The starting design is a helical minibinder of 63 residues, set against a bacterial hotdog fold thioesterase.

Target sequence: MNKTFDINKINNINSKTMVGHIGIEILKANKEFVSGRMPVDKRTIQPFGLLHGGASVAFAESLGSFAGSLHINWKKEAVVGVEINANHLKSVRSGWVFGKATPKKIGRKIHVWNIDITNENKELICVSRLTLAIINQKKIKEATNERKN

Starting binder sequence: HLSPADAAEAWYERQKRRILRQGPAGDPEVREALQELDLEYYAMMMEIKQAELAEEEEEEEEQ

Backbone model:
Amino acid sequence: MNKTFDINKINNINSKTMVGHIGIEILKANKEFVSGRMPVDKRTIQPFGLLHGGASVAFAESLGSFAGSLHINWKKEAVVGVEINANHLKSVRSGWVFGKATPKKIGRKIHVWNIDITNENKELICVSRLTLAIINQKKIKEATNERKN
Amino acid sequence: HLSPADAAEAWYERQKRRILRQGPAGDPEVREALQELDLEYYAMMMEIKQAELAEEEEEEEEQ
């Protein structure tokens, strides 16, 4: 009997990285979209107590990169961020923000992902677009070996 | 010897074949099972990658 995958396995993997450090949680993931949440608290606020715009961008990139990774051959390929942009539309002081990454293009070499971030009242607080490059794992391993030399 | 990544891929392919014997990929239950398998495989591959990076860091610190 097949069991339902526990999405917290993904969140546990992230717990040792910046994503986990600032409290980002993946809520649902499949090939159509990835959704998550990020806290608005001491981990993510700027000096005046509002959600830091850079935290929203880190959140958007995390969702879009994971969404893109679900469309590649993980043994042979990796996703690499190329460009991200964001428009910050509304301030948030507390609670949670929610993100959803959906595709604009899933190409062999280039992905473009849209990420919308909302507050607890479902008001749009940030719109973001992420461009990913899909690269060969052989190229990544060769770069690592050159670093050791 | 079979690397951890090759072992994980072999496991994934075996599970994928088992699921597809239960019905076509368009069947909603089969589709859901394949989506769940993909996430499990992703988790396995990322854990393998993290372990490889940790070993490389230990080697560099010892040198």

The binder's second helix makes most of the contact. Its L39, Y42, A43 and M46 lie across a nonpolar surface formed by the target's F5, I10, I13, A29 and F66, while its Y41, Y42 and M45 gather around the target's W74. Salt bridges flank this area: binder D38 pairs with target K31, binder E40 with target K9, and D6 and E9 of the binder's first helix with target K75. All structures and outcomes here are computed by structure prediction rather than measured, and real binding may differ.

## Step 1: I19->F

The first mutation, I19->F, replaces an isoleucine in the binder's first helix that has no lasting contact with the target. In simulations of the complex, the variant binds about as favorably as the starting design, which remains the running best. The new ring reaches the target's M1, but a contact with a probably mobile chain end may be worth little.

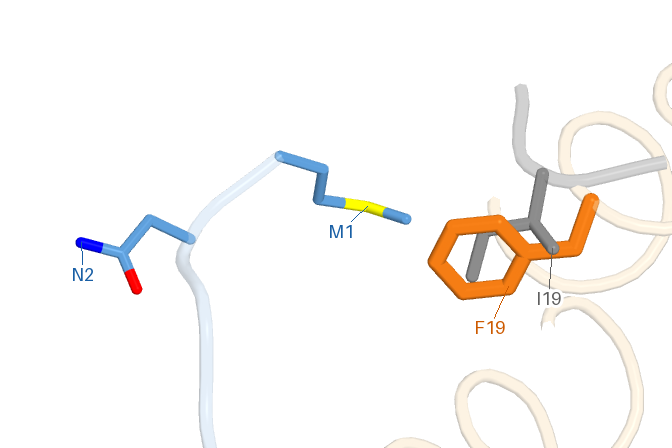
I19->F near the target's M1 and N2, with the old side chain in gray, the new one in orange and target residues in blue. Each close-up shows one of several predicted models, with close polar atoms joined by dashes; the text follows the consensus of the predictions, so the two can differ.

## Step 2: Y42->E

Binder Y42 rests against the target's I10, F66 and W74, and Y42->E trades its ring for a carboxylate. The mutation is predicted to be highly unfavorable for binding and is discarded. The variant cannot be placed reliably on the target. The likely reason is that it loses a broad hydrophobic contact and brings a charge into surroundings that cannot replace its water.

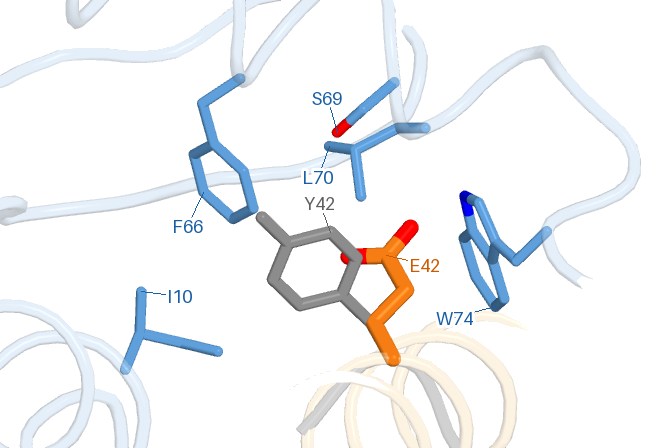
Y42->E, laid onto the earlier design's pose, with the target's I10, F66, S69, L70 and W74.

## Step 3: E40->D

E40->D shortens a binder side chain that touches the target's F5 and pairs with its K9. There is reason to expect that this makes binding neither stronger nor weaker, and E40 stays. Aspartate keeps both interactions, although binder A43 loses touch with F5. The salt bridge appears to tolerate either length of acid.

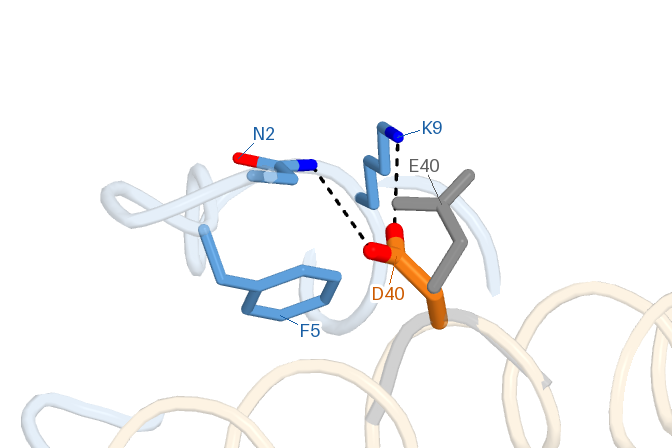
E40->D with the target's N2, F5 and K9.

## Step 4: D38->F, L39->I, E40->I and E59->W

This step combines D38->F, L39->I, E40->I and E59->W. Beforehand, binder D38 and E40 pair with the target's K31 and K9, E40 also touches F5, binder L39 lies against F5 and A29, and E59 has no persistent partner. The modelled variant binds far less favorably than the running best, and none of the mutations is kept.

No dependable arrangement of the complex emerges. Removing the salt bridges, adding a bulky ring and altering the branching at position 39 could each contribute, but their effects cannot be separated.

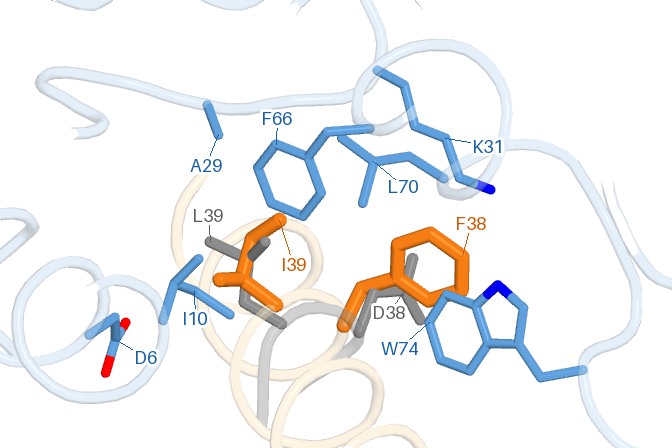
L39->I and D38->F with the target's D6, I10, A29, K31, F66, L70 and W74.

## Step 5: E59->D

E59->D alters the binder's acidic C-terminal stretch, where E59 makes no regular contact with the target. The mutation is computed to be neutral for binding and is not adopted. Aspartate finds no steady partner either, as suits a position outside the interface.

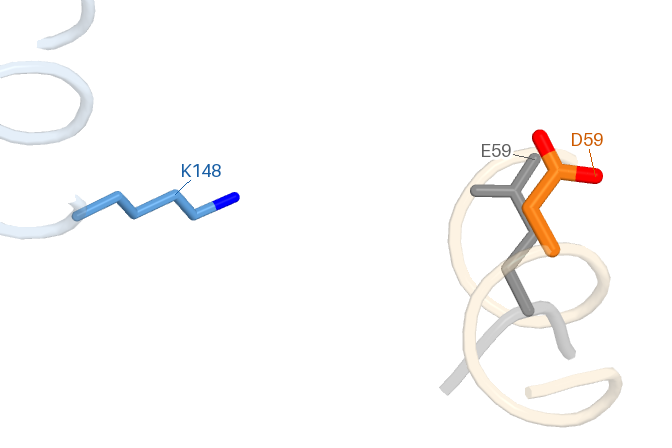
E59->D with the target's K148.

## Step 6: E36->N

Binder E36 lies against the target's T4 and F5 and forms a hydrogen bond to the F5 backbone. E36->N makes it shorter and uncharged. Binding is expected to become stronger, and this variant becomes the running best.

Asparagine stays against T4 and F5 but lacks the hydrogen bond, so the contacts alone do not explain the gain. One possibility is that a neutral amide costs less to shield from water than a carboxylate.

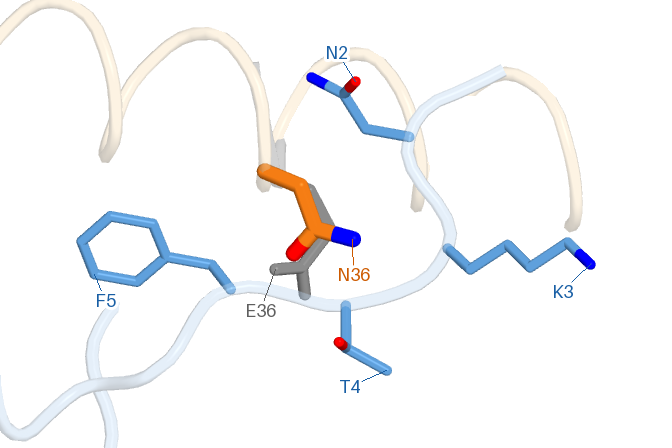
E36->N with the target's N2, K3, T4 and F5.

## Step 7: Q35->D, N36->E, L39->I and A43->I

Here Q35->D, N36->E, L39->I and A43->I are made together. In the running best, binder Q35 touches the target's N30, N36 touches T4 and F5, L39 sits among F5, A29 and L70, and A43 only grazes F5, I10 and I13. In simulations, the variant binds much less favorably than the running best and is set aside.

Its position on the target is uncertain. N36->E undoes the previous gain, and the isoleucines may crowd the interface. L39->I is shared with step 4, which makes it a suspect, but neither step isolates it.

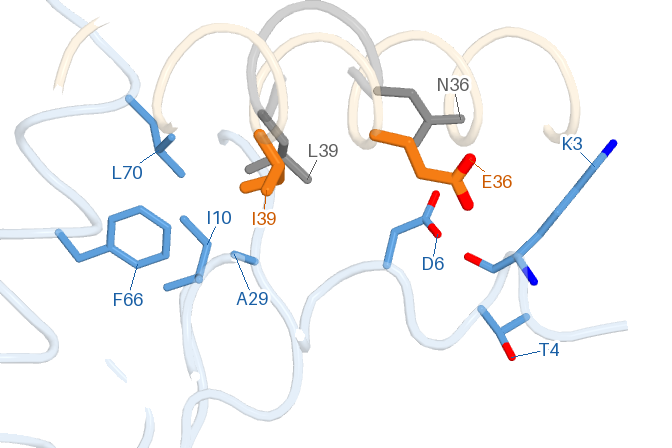
L39->I and N36->E with the target's K3, T4, D6, I10, A29, F66 and L70.

## Step 8: D38->L

D38->L replaces the binder aspartate that forms a salt bridge with the target's K31. The mutation is predicted to be favorable for binding and joins N36 in the running best.

Leucine nestles against the target's K31, L70 and W74, while binder E47 loses its contact with I13. A lysine offers a hydrocarbon stem as well as a charge, and covering nonpolar surface here probably repays the loss of an exposed ion pair. Phenylalanine at this position belonged to the poorly ranked variant of step 4, so the benefit cannot be assumed for every hydrophobic residue.

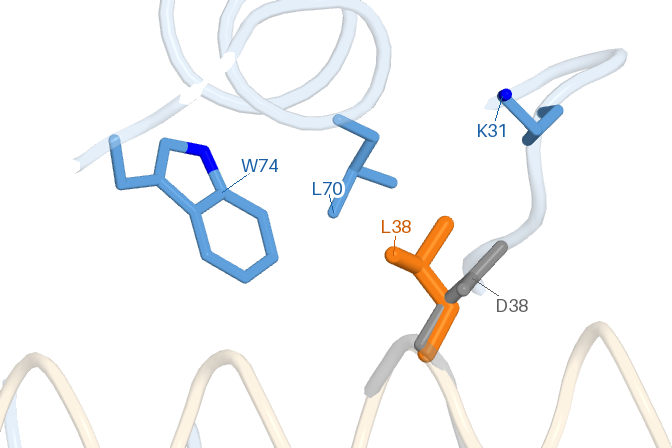
D38->L with the target's K31, L70 and W74.

## Step 9: L39->Q

L39->Q puts a polar amide where the binder's leucine meets the target's F5, A29 and L70. There is reason to expect much weaker binding, and L39 is retained. The prediction no longer settles on a trustworthy complex. Glutamine probably finds too few hydrogen bonding partners in this nonpolar recess. Together with the isoleucine variants, this suggests that both the greasiness and the shape of leucine may matter.

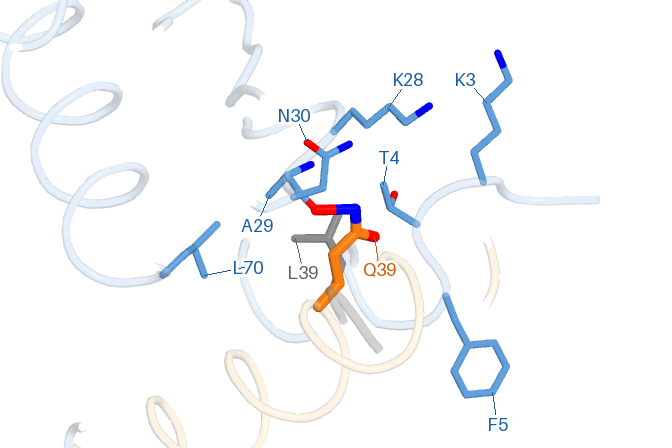
L39->Q with the target's K3, T4, F5, K28, A29, N30 and L70.

## Step 10: Q50->L

Binder Q50 forms a hydrogen bond to the backbone of the target's I13, and Q50->L removes the amide responsible. The modelled variant binds about as favorably as the running best, so Q50 stays. Leucine merely brushes I13. The hydrogen bond seems to add little at this edge, where water can presumably take its place.

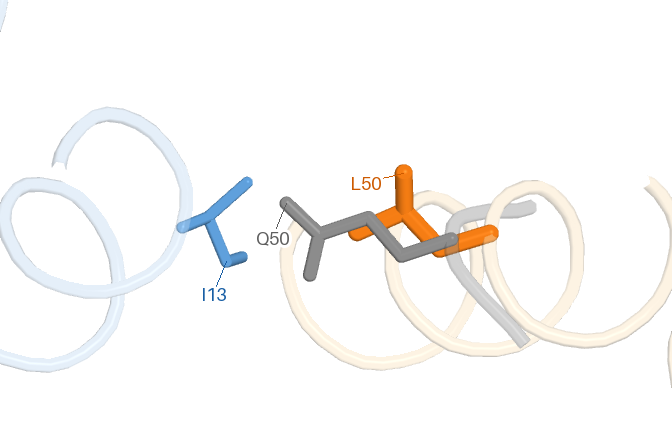
Q50->L with the target's I13.

## Step 11: Q35->R

Q35->R introduces a long, positive side chain where the binder's glutamine touches the target's N30. The mutation is computed to be unfavorable for binding and is dropped. Arginine still touches N30, so the contacts give no clear explanation. It gains no salt bridge with the target's E32, and its charge may sit poorly near the target's K31.

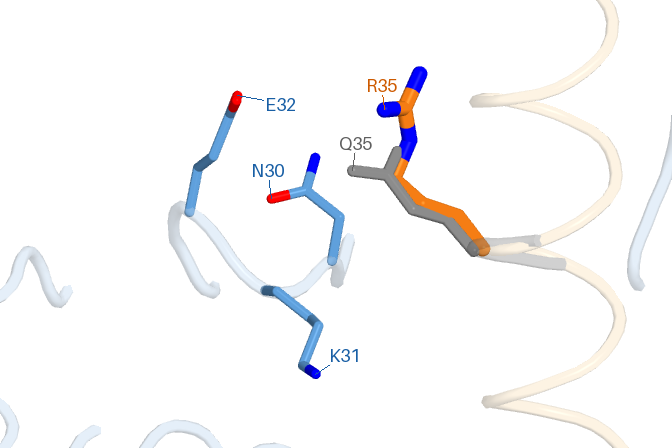
Q35->R with the target's N30, K31 and E32.

## Step 12: Y41->E

Binder Y41 leans on the target's W74, and Y41->E replaces it with an acid. Binding is expected to become far weaker, and the tyrosine is kept. The variant has no well-defined place on the target. Glutamate is probably a poor cover for the broad indole ring, suggesting that even a residue with a lone partner can be an anchor.

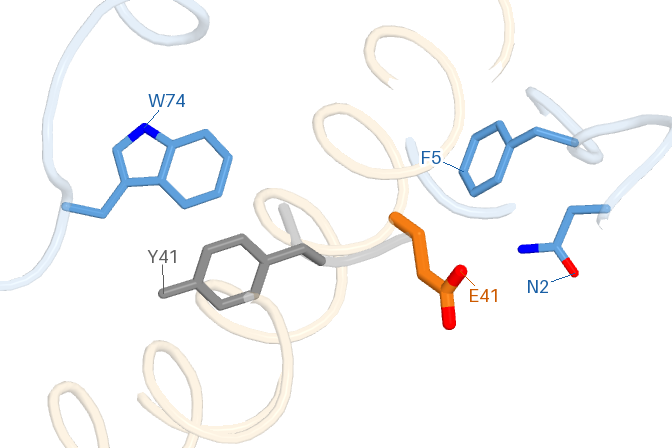
Y41->E, laid onto the earlier design's pose, with the target's N2, F5 and W74.

## Step 13: E29->S, E40->R, Y41->L and Y42->L

This step makes E29->S, E40->R, Y41->L and Y42->L. Binder E29 has no stable contact, E40 meets the target's F5 and K9, Y41 meets W74, and Y42 meets I10, F66, L70 and W74. In simulations, the variant binds far less favorably than the running best, which stands.

No credible binding geometry is found. Arginine would face the like charge of K9, and leucines may not fill the space left by the aromatic rings, but no single mutation can be blamed.

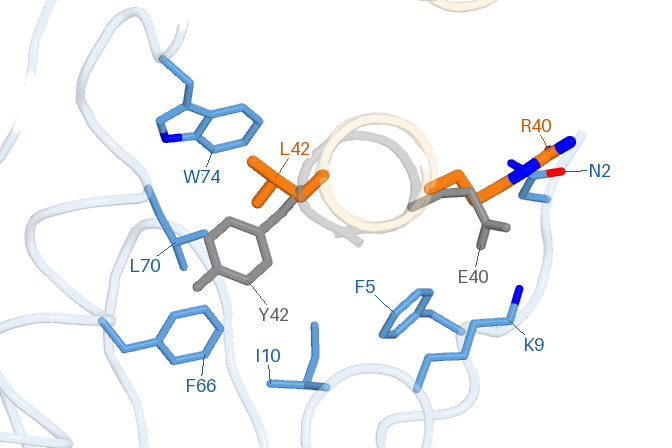
Y42->L and E40->R, laid onto the earlier design's pose, with the target's N2, F5, K9, I10, F66, L70 and W74.

## Step 14: R31->N

In the running best, binder R31 forms a salt bridge with the target's E32. R31->N is predicted to be neutral for binding and is not carried forward. Asparagine makes no sustained contact, which implies that this peripheral ion pair contributes little.

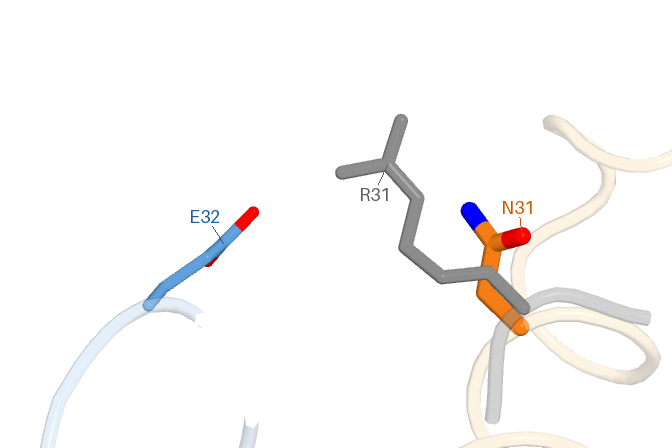
R31->N with the target's E32.

## Step 15: A43->V

A43->V enlarges a binder alanine that only just reaches the target's F5, I10 and I13. There is reason to expect stronger binding, and V43 enters the running best alongside N36 and L38.

Valine fits against F5, K9 and I13, probably filling space that alanine leaves empty. The larger isoleucine appeared only among the mutations of step 7, so whether there is room for more remains open.

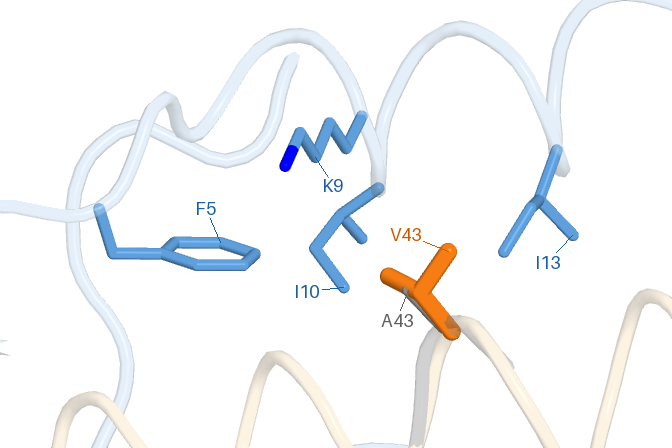
A43->V with the target's F5, K9, I10 and I13.

## Step 16: Q22->Y, R31->K, Q35->D and M46->Q

Q22->Y, R31->K, Q35->D and M46->Q are introduced together. Binder Q22 has no consistent partner, R31 pairs with the target's E32, Q35 touches N30, and M46 touches I13. The modelled variant binds more favorably than the running best, and all four mutations are kept.

Binder Y22 now reaches the target's M1, binder K31 preserves the salt bridge, and Q46 still touches I13. Binder D35 stays against N30, though close to the like charge of E32. The contacts do not reveal the source of the gain. The tyrosine is a candidate, but reaching M1 brought no predicted benefit in step 1.

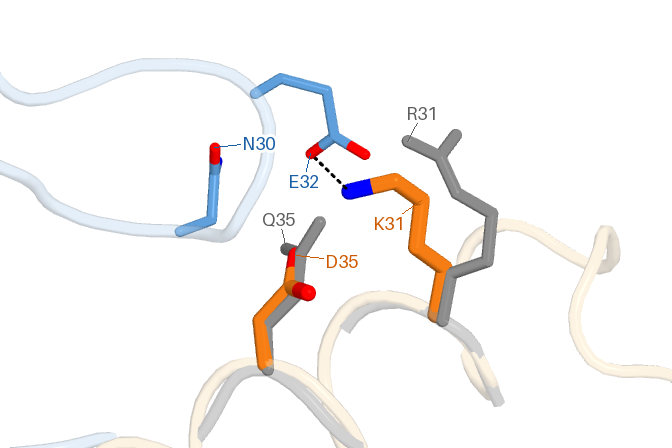
Q35->D and R31->K with the target's N30 and E32.

## The resulting design

The best design overall is that of step 16, which carries Q22->Y, R31->K, Q35->D, E36->N, D38->L, A43->V and M46->Q. It is predicted to bind far more favorably than the starting design, with a confidently modelled interface.

Final binder sequence: HLSPADAAEAWYERQKRRILRYGPAGDPEVKEALDNLLLEYYVMMQEIKQAELAEEEEEEEEQ

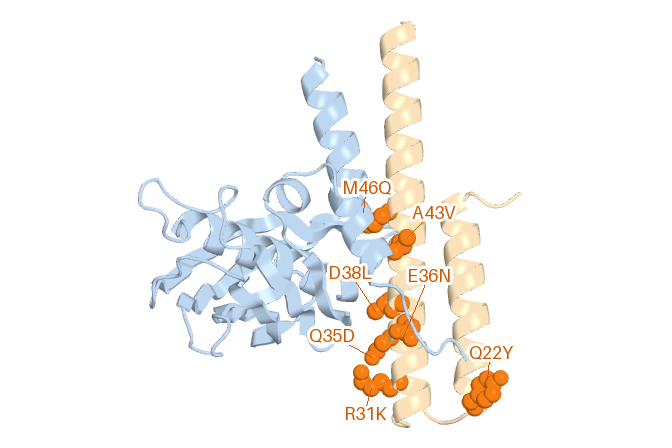
The final complex, with the target in pale blue, the binder in pale orange and side chains that differ from the start as orange spheres.

## What the target asks of a binder

The predictions favor a helix with a closely fitted nonpolar face. Binder positions 39, 41 and 42 carry the interface: leucine at 39 among the target's F5, A29 and L70, tyrosine at 41 against W74, and tyrosine at 42 against I10, F66 and W74. Leucine at 38 and valine at 43 extend this face, and neutral asparagine is preferred to glutamate at 36.

At the rim, the predictions accept either acid at binder position 40, opposite the target's K9, and are largely indifferent to the salt bridge from binder position 31 and the hydrogen bond from position 50. They disfavor glutamine at 39, glutamate at 41 or 42, and arginine at 35. Isoleucine at 39 and leucines at 41 and 42 also warrant caution, although they were tried only in combinations.